Target, a TerB family tellurite resistance protein from a Bacteroidota bacterium (possibly just one domain of it): MLYQLEKLNETEKELVLNAPAYITLLIAGADDDITESEIRRSLQLVHTKTYSESIDIQDIYEKIDRDFEDRLTDLIDSLPKTLQEREATILGELSKLNTILPKMDTKISSKYYQSLLSFATFIAQAAGGIVGFDKVSHREEKFVKLPMIKDPKLA

Starting design, an 89-residue minibinder: SEEEMQKELAKLAKEAEEEIKKYKEKFEKKKKKDDDDDDDDDEELEELEFDFQIFLYNIDELAENGYNRRGIDYLIREFRRLLREMRAQ

Backbone model:
């Protein structure tokens, strides 16, 4: 039981747990189908966050980590196959965090939001391969700041 | 203490950057000597470099999010794993 999410219903909890997978697909899947190495990289990043994130949200990431590969593969199978429809769906789902995050303790939701920003940045950097690790493509640059999600401290 | 953990992480980051630099230089010299261009070797280097970049990134994340012993111990284990992988090649 994740106390940080106790005020959320089950659909809202699932979105909080799915958000990193949605971000992975939004950014790493921007040009082509997501590759096995991009999947591995996202799994590794989620796993490290169970150790490197604030103690206040580490157990959220432990829950995400436990199920992340399944969540990612389920979304790959269920999301629209065209790039435009997939992006629209992901943007719509992530924007629901704007009604969800205010229901959470602001200290917690702020740290969770910052964790999503750092996750998006690192995925964007990694998606460019060795040469592009220090660079973010124009498309990845559009989404890396997660413009569809409002900073809960500013909301 | 937080100060001790900060010094530990700074030392770990410096060692990691030095080791990956040495590995990349060694790898580039091997490729120039060897006429066989093996794509599996290139992919392995990319994954190893990604793991090092995650490692360095997590050092910064711990500093930003609050130092903790569990996180530092994990990063030390990760560094040792990465060193073993580099030495196996």
């Amino acid at each position: 039981m994740l106390y940080q999410l106790e005020k959320l219903n089950e659909t809202e909890k699932e979105l909080v747990l799915n958000a990193p997978a949605y971000i992975t697909l939004l950014i790493a899947g921007a040009d082509d189908d997501i590759t096995e190495s991009e999947i591995r990289r996202s799994l590794q990043l989620v796993h490290t966050k169970t150790y490197s994130e604030s103690i206040d949200i580490q157990d959220i990431y432990e829950k995400i980590d436990r199920d992340f590969e399944d969540r990612l593969t389920d979304l790959i199978d269920s999301l629209p196959k065209t790039l435009q429809e997939r992006e629209a769906t992901i943007l719509g789902e992530l924007s629901k965090l704007n009604t969800i995050l205010p229901k959470m303790d602001t200290k917690i939701s702020s740290k969770y939001y910052q964790s999503l920003l750092s996750f998006a940045t690192f995925i964007a950097q990694a998606a460019g391969g060795i040469v592009g690790f220090d660079k973010v493509s124009h498309r990845e640059e559009k989404f890396v700041k997660l413009p569809m999600i409002k900073d809960p401290k500013l909301a | 203490s937080e100060e001790e953990m900060q010094k530990e992480l700074a030392k770990l980051a410096k060692e990691a950057e030095e080791e990956i630099k040495k590995y990349k230089e060694k790898f580039e010299k091997k490729k120039k000597k060897d006429d066989d261009d093996d794509d599996d070797d290139d992919e392995e280097l990319e994954e190893l470099e990604f793991d090092f970049q995650i490692f360095l990134y997590n050092i910064d994340e711990l500093a930003e999010n609050g130092y903790n012993r569990r996180g530092i111990d994990y990063l030390i284990r990760e560094f040792r794993r990465l060193l073993r992988e580099m030495r196996a090649q």

The site is mostly helical. On the target, R40 and R41 form a basic patch, L45, F122 and A126 offer greasy surface with loop residues I130 and F133 nearby, and a more polar stretch runs from T48 to S54. The binder lays helix 2 across this surface, and helix 3 reaches the target around Y51. Every structure and outcome here comes from prediction, with no binding measured. Each trial is compared with the working design, meaning the best one so far.

In trial 1, the variant with E47->V and R70->L shows far poorer predicted binding. The binder's E47 normally hydrogen bonds to target S37 and forms salt bridges with R40 and R41. Its R70, on helix 3, pairs with target E62, rests against Y51, and hydrogen bonds to Q58 and the T50 backbone. Aliphatic side chains can't make those polar interactions, but the variant has no reliable pose and neither swap can be blamed alone.

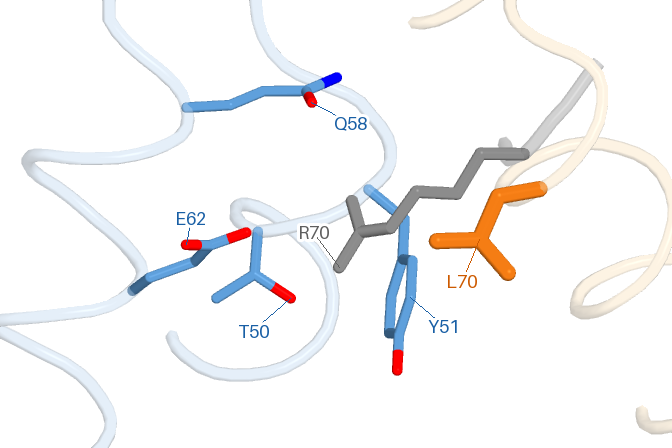
R70->L near target T50, Y51, Q58 and E62, with the old side chain in gray, the new one in orange and target residues in blue. These views use one predicted model apiece and draw its polar contacts as dashes; the text counts only contacts that most of the models share.

For trial 2, F50->A, the predicted verdict is weaker binding. The phenyl ring on helix 2 lies against target R41, F122, A126 and F133, whereas alanine reaches only R41. Binder E61 picks up polar contacts elsewhere, but these apparently can't make up for the lost hydrophobic packing.

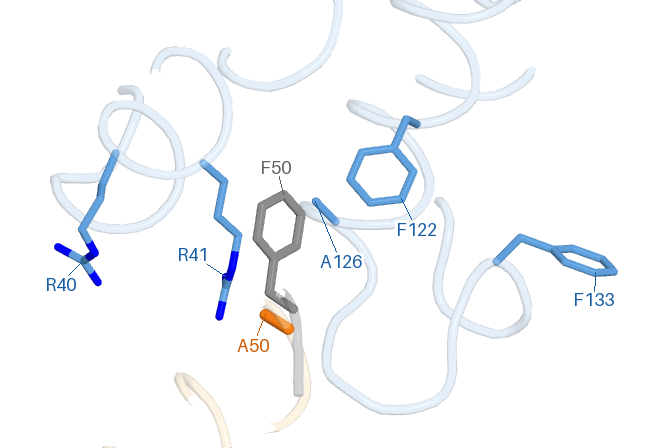
F50->A with target R41, F122, A126 and F133.

Trial 3 combines F50->Y with E61->I and is likely looser than the working design, going by the prediction. Tyrosine keeps only the contact with target R41, perhaps because its hydroxyl is awkward to bury. Further along helix 2, isoleucine replaces an acid close to the target's acidic E53 and packs against S52 and E53. The lost ring contacts echo trial 2, though either swap could contribute.

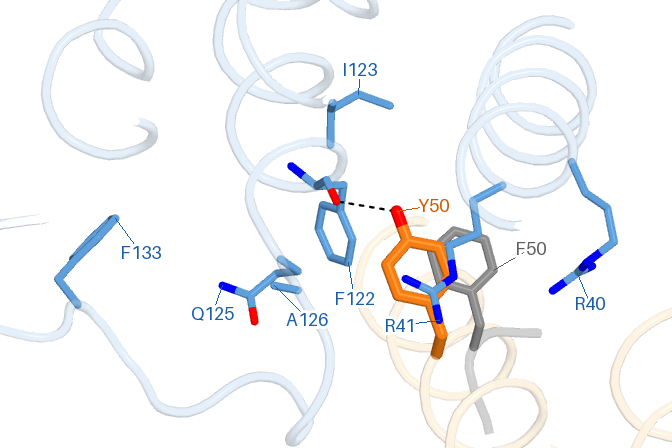
F50->Y with target R41, F122, A126 and F133.

Incorporating E47->K and E61->H in trial 4 is predicted to reduce affinity. No trustworthy pose comes out, so there are no new contacts to read. Putting a positive charge where glutamate pairs with target R40 and R41 is a plausible cause, but the histidine's share is unknown.

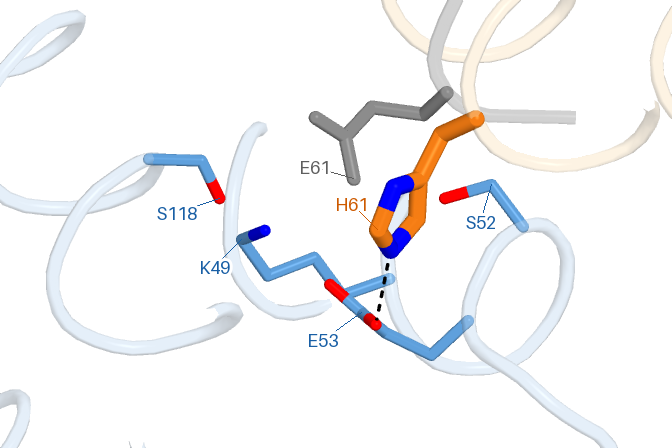
E61->H with target K49, S52, E53 and S118.

The L62->T variant of trial 5 shows essentially unchanged predicted binding. Leucine and threonine at this helix 2 position both just graze target Y51 and S52, so there seems little to lose. The salt bridge from binder E46 to target R41 disappears while one from binder E61 to target K49 appears. The starting design stays the working design.

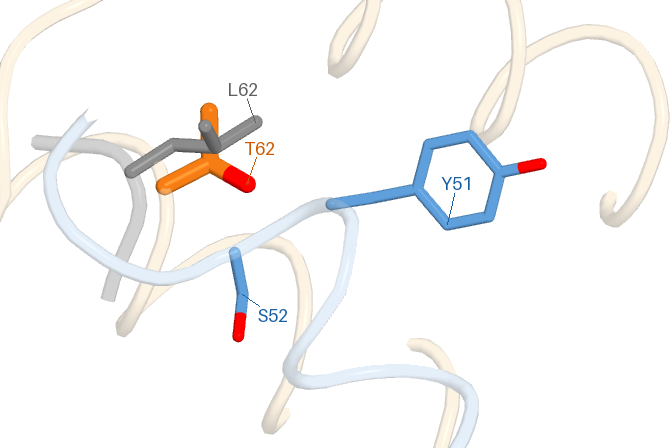
L62->T beside target Y51 and S52.

With E46->N and E61->D in trial 6, the computed verdict is that binding worsens. On helix 2, asparagine gives up glutamate's salt bridge to target R41 and its packing on I130, hardly reaching either. Aspartate at 61 gains a salt bridge to target K49 and a hydrogen bond to S52, though it remains near the like charge of E53. The losses may outweigh the gains, but the swaps aren't tested separately.

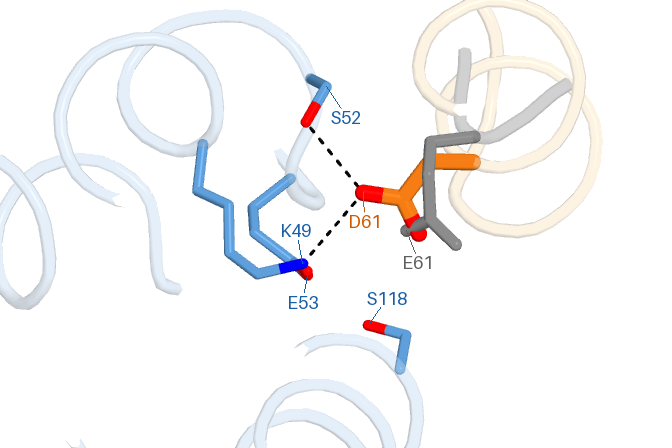
E61->D with target K49, S52, E53 and S118.

Trial 7, E47->M, is modelled as a looser binder than the working design. Methionine can lie against target R40, but it replaces neither the salt bridges to R40 and R41 nor the hydrogen bond to S37. Binder Y57 also loses touch with target L45. As a lone swap, this is better evidence than trials 1 and 4 that the basic patch prefers an acid.

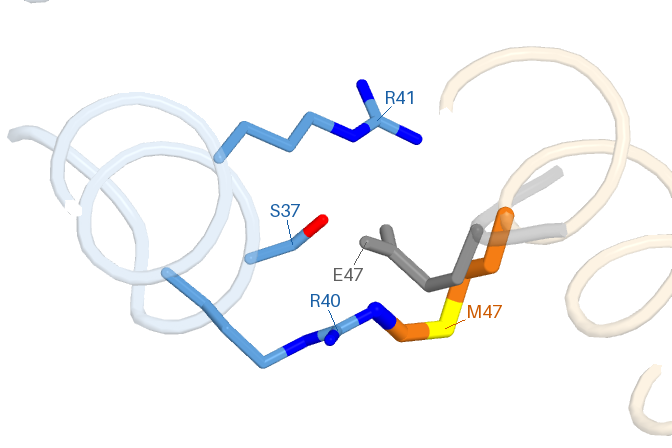
E47->M facing target S37, R40 and R41.

Bringing in I54->L for trial 8 is predicted to boost affinity by a large margin. This residue sits in the middle of the helix 2 binding face and touches target Q44, L45, T48 and F122 both before and after, so the partners don't explain the gain. Leucine branches further from the backbone and favors helices more than isoleucine does, so it may simply seat better. Elsewhere, binder E61 gains a salt bridge to target K49 and a hydrogen bond to S118, while binder E47 lets go of target S37. The swap is carried forward into a new working design.

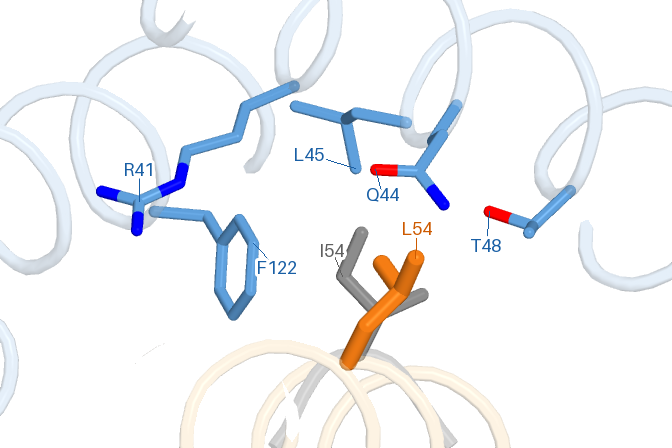
I54->L among target Q44, L45, T48 and F122.

In trial 9, the E49->I variant shows about the same predicted binding. Glutamate on helix 2 already leans on target I130, and isoleucine does likewise. Binder F27 now reaches I130 too, while binder F50 loses target Q44. Extra grease at this edge seems to buy nothing, and the swap isn't kept.

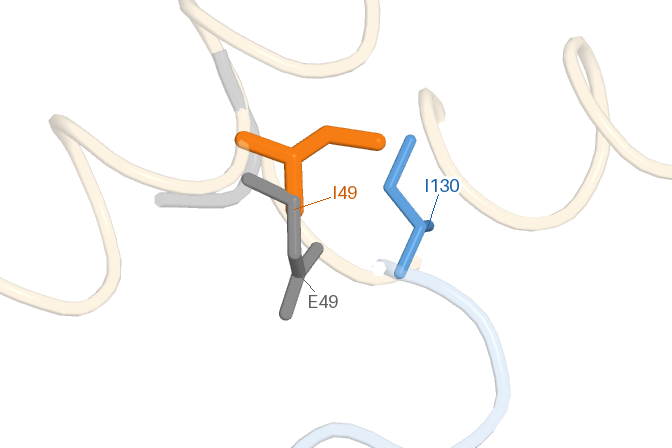
E49->I next to target I130.

The modelled verdict on L62->Q, trial 10, is poorer binding. In the working design, this leucine now packs against target S52, and glutamine trades that for a hydrogen bond to the Y51 backbone. The new bond may not repay the cost of pulling an amide out of water. Threonine was tolerated here before I54->L, so polarity isn't necessarily the whole story.

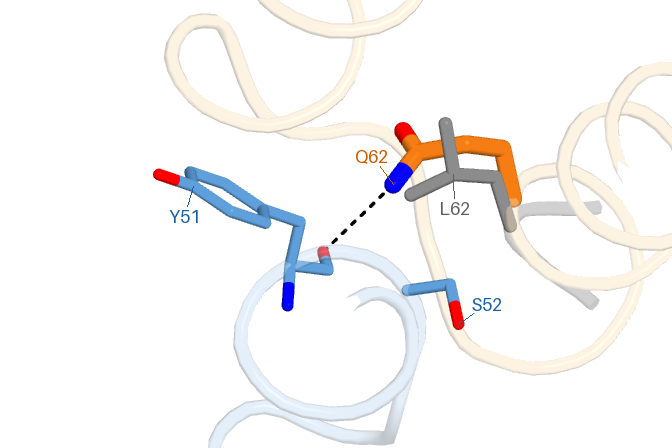
L62->Q beside target Y51 and S52.

Trial 11 pairs D36->S with Q53->N and is expected to bind on a par with the working design. Binder position 36 is in a loop and has no lasting target contact with either side chain. At 53, on helix 2, the shorter amide still packs against target F133. Neither swap is carried forward.

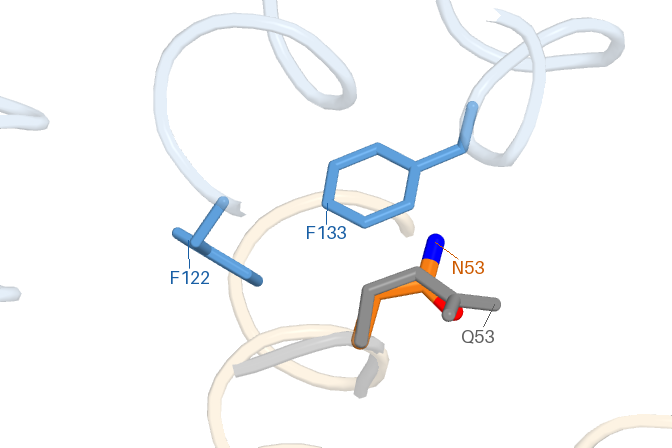
Q53->N with target F122 and F133.

Making N65->A in trial 12 is predicted to leave affinity about where it is. Asparagine, late in helix 2, hydrogen bonds to the target's S52 backbone and touches E53 and S54, while alanine keeps only S54. Binder N68 gains a hydrogen bond to the target's Y51 backbone, which may compensate. The working design keeps N65.

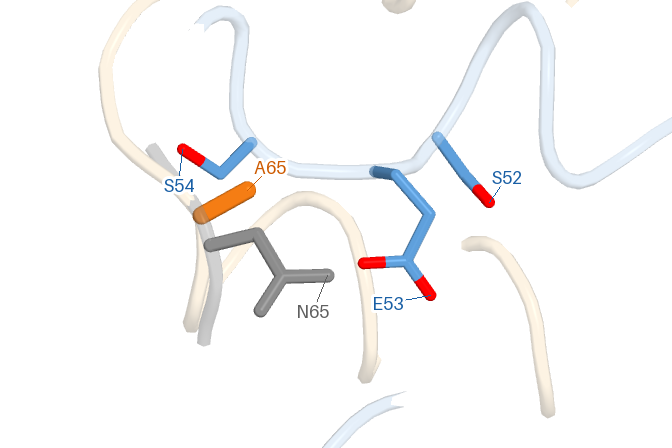
N65->A with target S52, E53 and S54.

The Q53->P variant in trial 13 shows much poorer predicted binding. Proline retains glutamine's contact with target F133 and adds I130, so its contacts don't account for the drop. The likelier problem is the backbone: proline has no amide hydrogen to donate and tends to kink a helix, here right beside binder L54. That would also explain why asparagine is tolerated at the same spot.

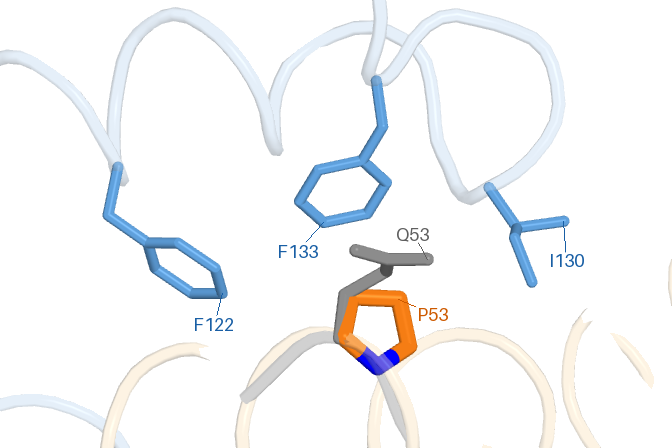
Q53->P with target F122, I130 and F133.

For D51->K with L75->F in trial 14, the predicted verdict is improved binding. Binder D51 on helix 2 began in a salt bridge with target R40, but in the working design it only brushes Q44, as does the lysine. On helix 3, L75 has no stable target contact, whereas phenylalanine reaches target T48 and Y51, with binder Y74 giving up T48. The added ring packing is the more obvious explanation, though neither swap is isolated. Both go into the working design.

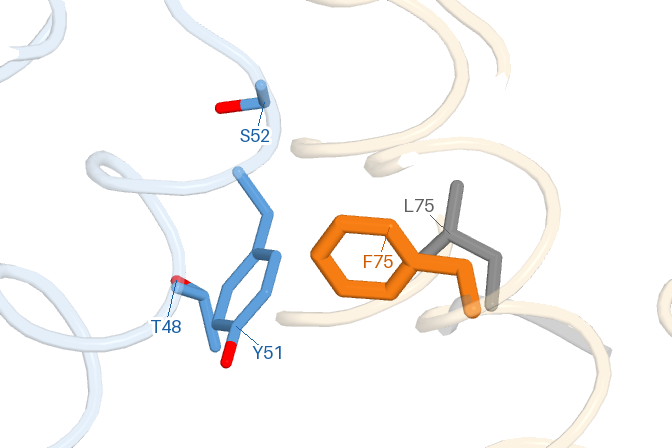
L75->F with target T48, Y51 and S52.

Trial 15, with L45->F and E61->Q, is computed to be about level with the working design. Binder position 45 on helix 2 makes no consistent target contact before or after. Glutamine at 61 keeps the hydrogen bond to target S118 and sheds both the attraction to K49 and the repulsion from E53, which may roughly cancel. These swaps aren't kept.

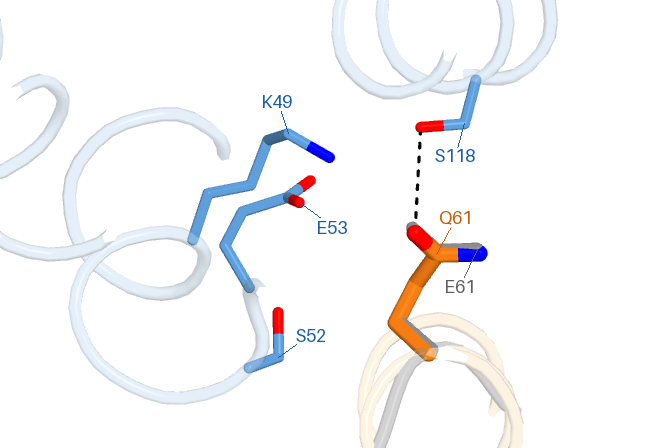
E61->Q with target K49, S52, E53 and S118.

Incorporating L62->R and R70->N in trial 16 is predicted to cut affinity sharply. A long, charged side chain replaces the leucine resting on target S52, and asparagine lacks the charge and reach that R70 uses to engage target E62, Q58 and T50. No dependable pose emerges. As in trial 1, losing R70 is suspicious, but it comes with another swap.

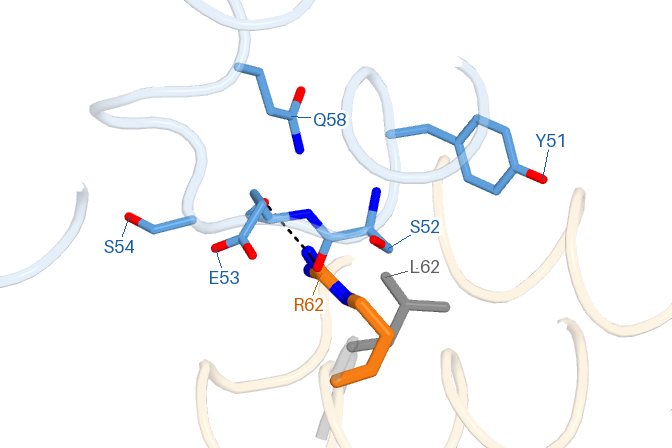
L62->R near target Y51, S52, E53, S54 and Q58.

In trial 17, the variant carrying K51->Q and N58->W shows far weaker predicted binding. Glutamine turns a glancing contact with target Q44 into a hydrogen bond. Binder N58, on helix 2, both packs against and hydrogen bonds to target T48 and S52, and tryptophan keeps only the packing. Binder L62 also comes off S52. A bulky ring crowding these small hydroxyl side chains is the likelier culprit, although the swaps aren't separated.

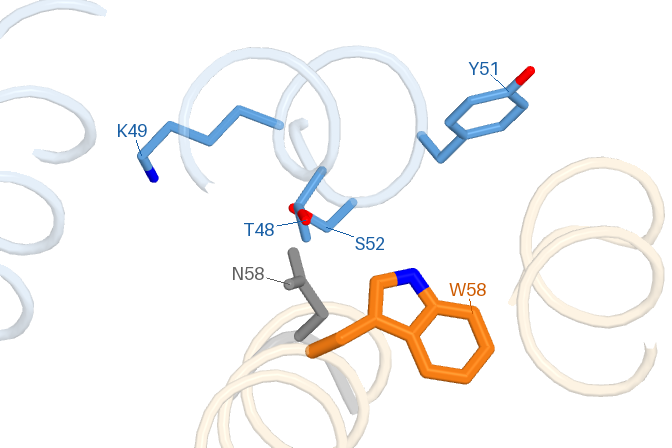
N58->W with target T48, K49, Y51 and S52.

The computed verdict for Y57->E, trial 18, is worse binding. This helix 2 tyrosine packs against target L45, S118 and F122 and hydrogen bonds to K49 and S118, while glutamate holds on to F122 alone. Binder F50 also loses target F122, and binder L54 and N58 lose T48, suggesting that the ring helps seat its neighbors.

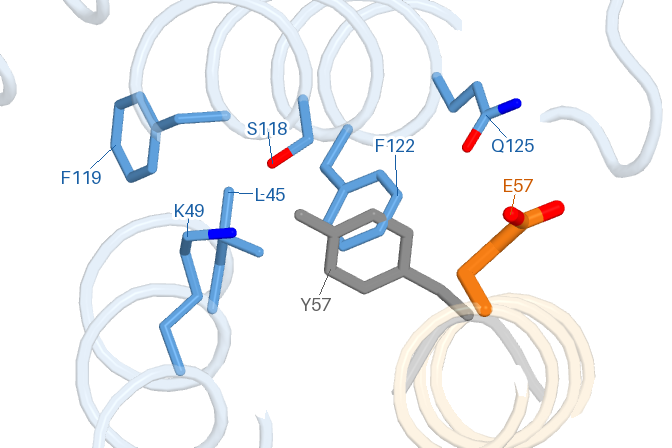
Y57->E with target L45, K49, S118 and F122.

The best design overall comes from trial 14 and carries D51->K, I54->L and L75->F. It is predicted to bind far better than the start, with a confidently modelled interface.

Final sequence: SEEEMQKELAKLAKEAEEEIKKYKEKFEKKKKKDDDDDDDDDEELEELEFKFQLFLYNIDELAENGYNRRGIDYFIREFRRLLREMRAQ

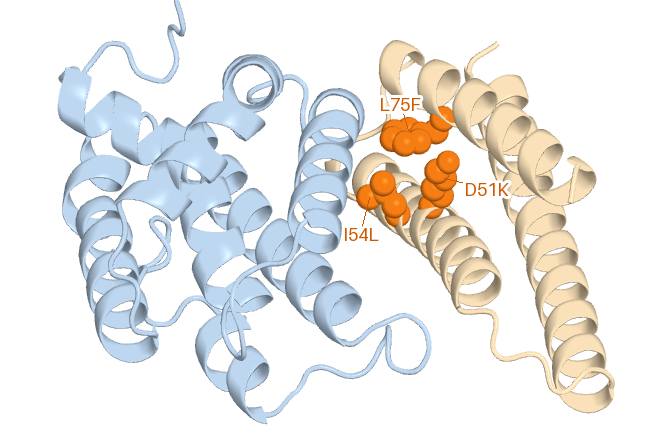
The final complex, with the target in pale blue, the binder in pale orange and side chains that differ from the start as orange spheres.

For this target, the predictions favor an unbroken helix 2 with a hydrophobic center: phenylalanine at binder position 50, leucine at 54 and tyrosine at 57, all meeting target F122. Around that, they favor an acid at 47 facing target R40 and R41, and leucine over glutamine at 62. On evidence from paired swaps, they also favor a small hydrogen bonder at 58 for target T48 and S52, arginine at 70 for target E62 and Q58, and an aromatic at 75 against target T48 and Y51.

Binder positions 49 and 65 look forgiving, as do conservative swaps at 53 and 61. What the predictions disfavor is proline within the binding helix, stripping the rings from 50 or 57, removing the acid at 47 and, less certainly, adding a hydroxyl at 50 or bulk at 58.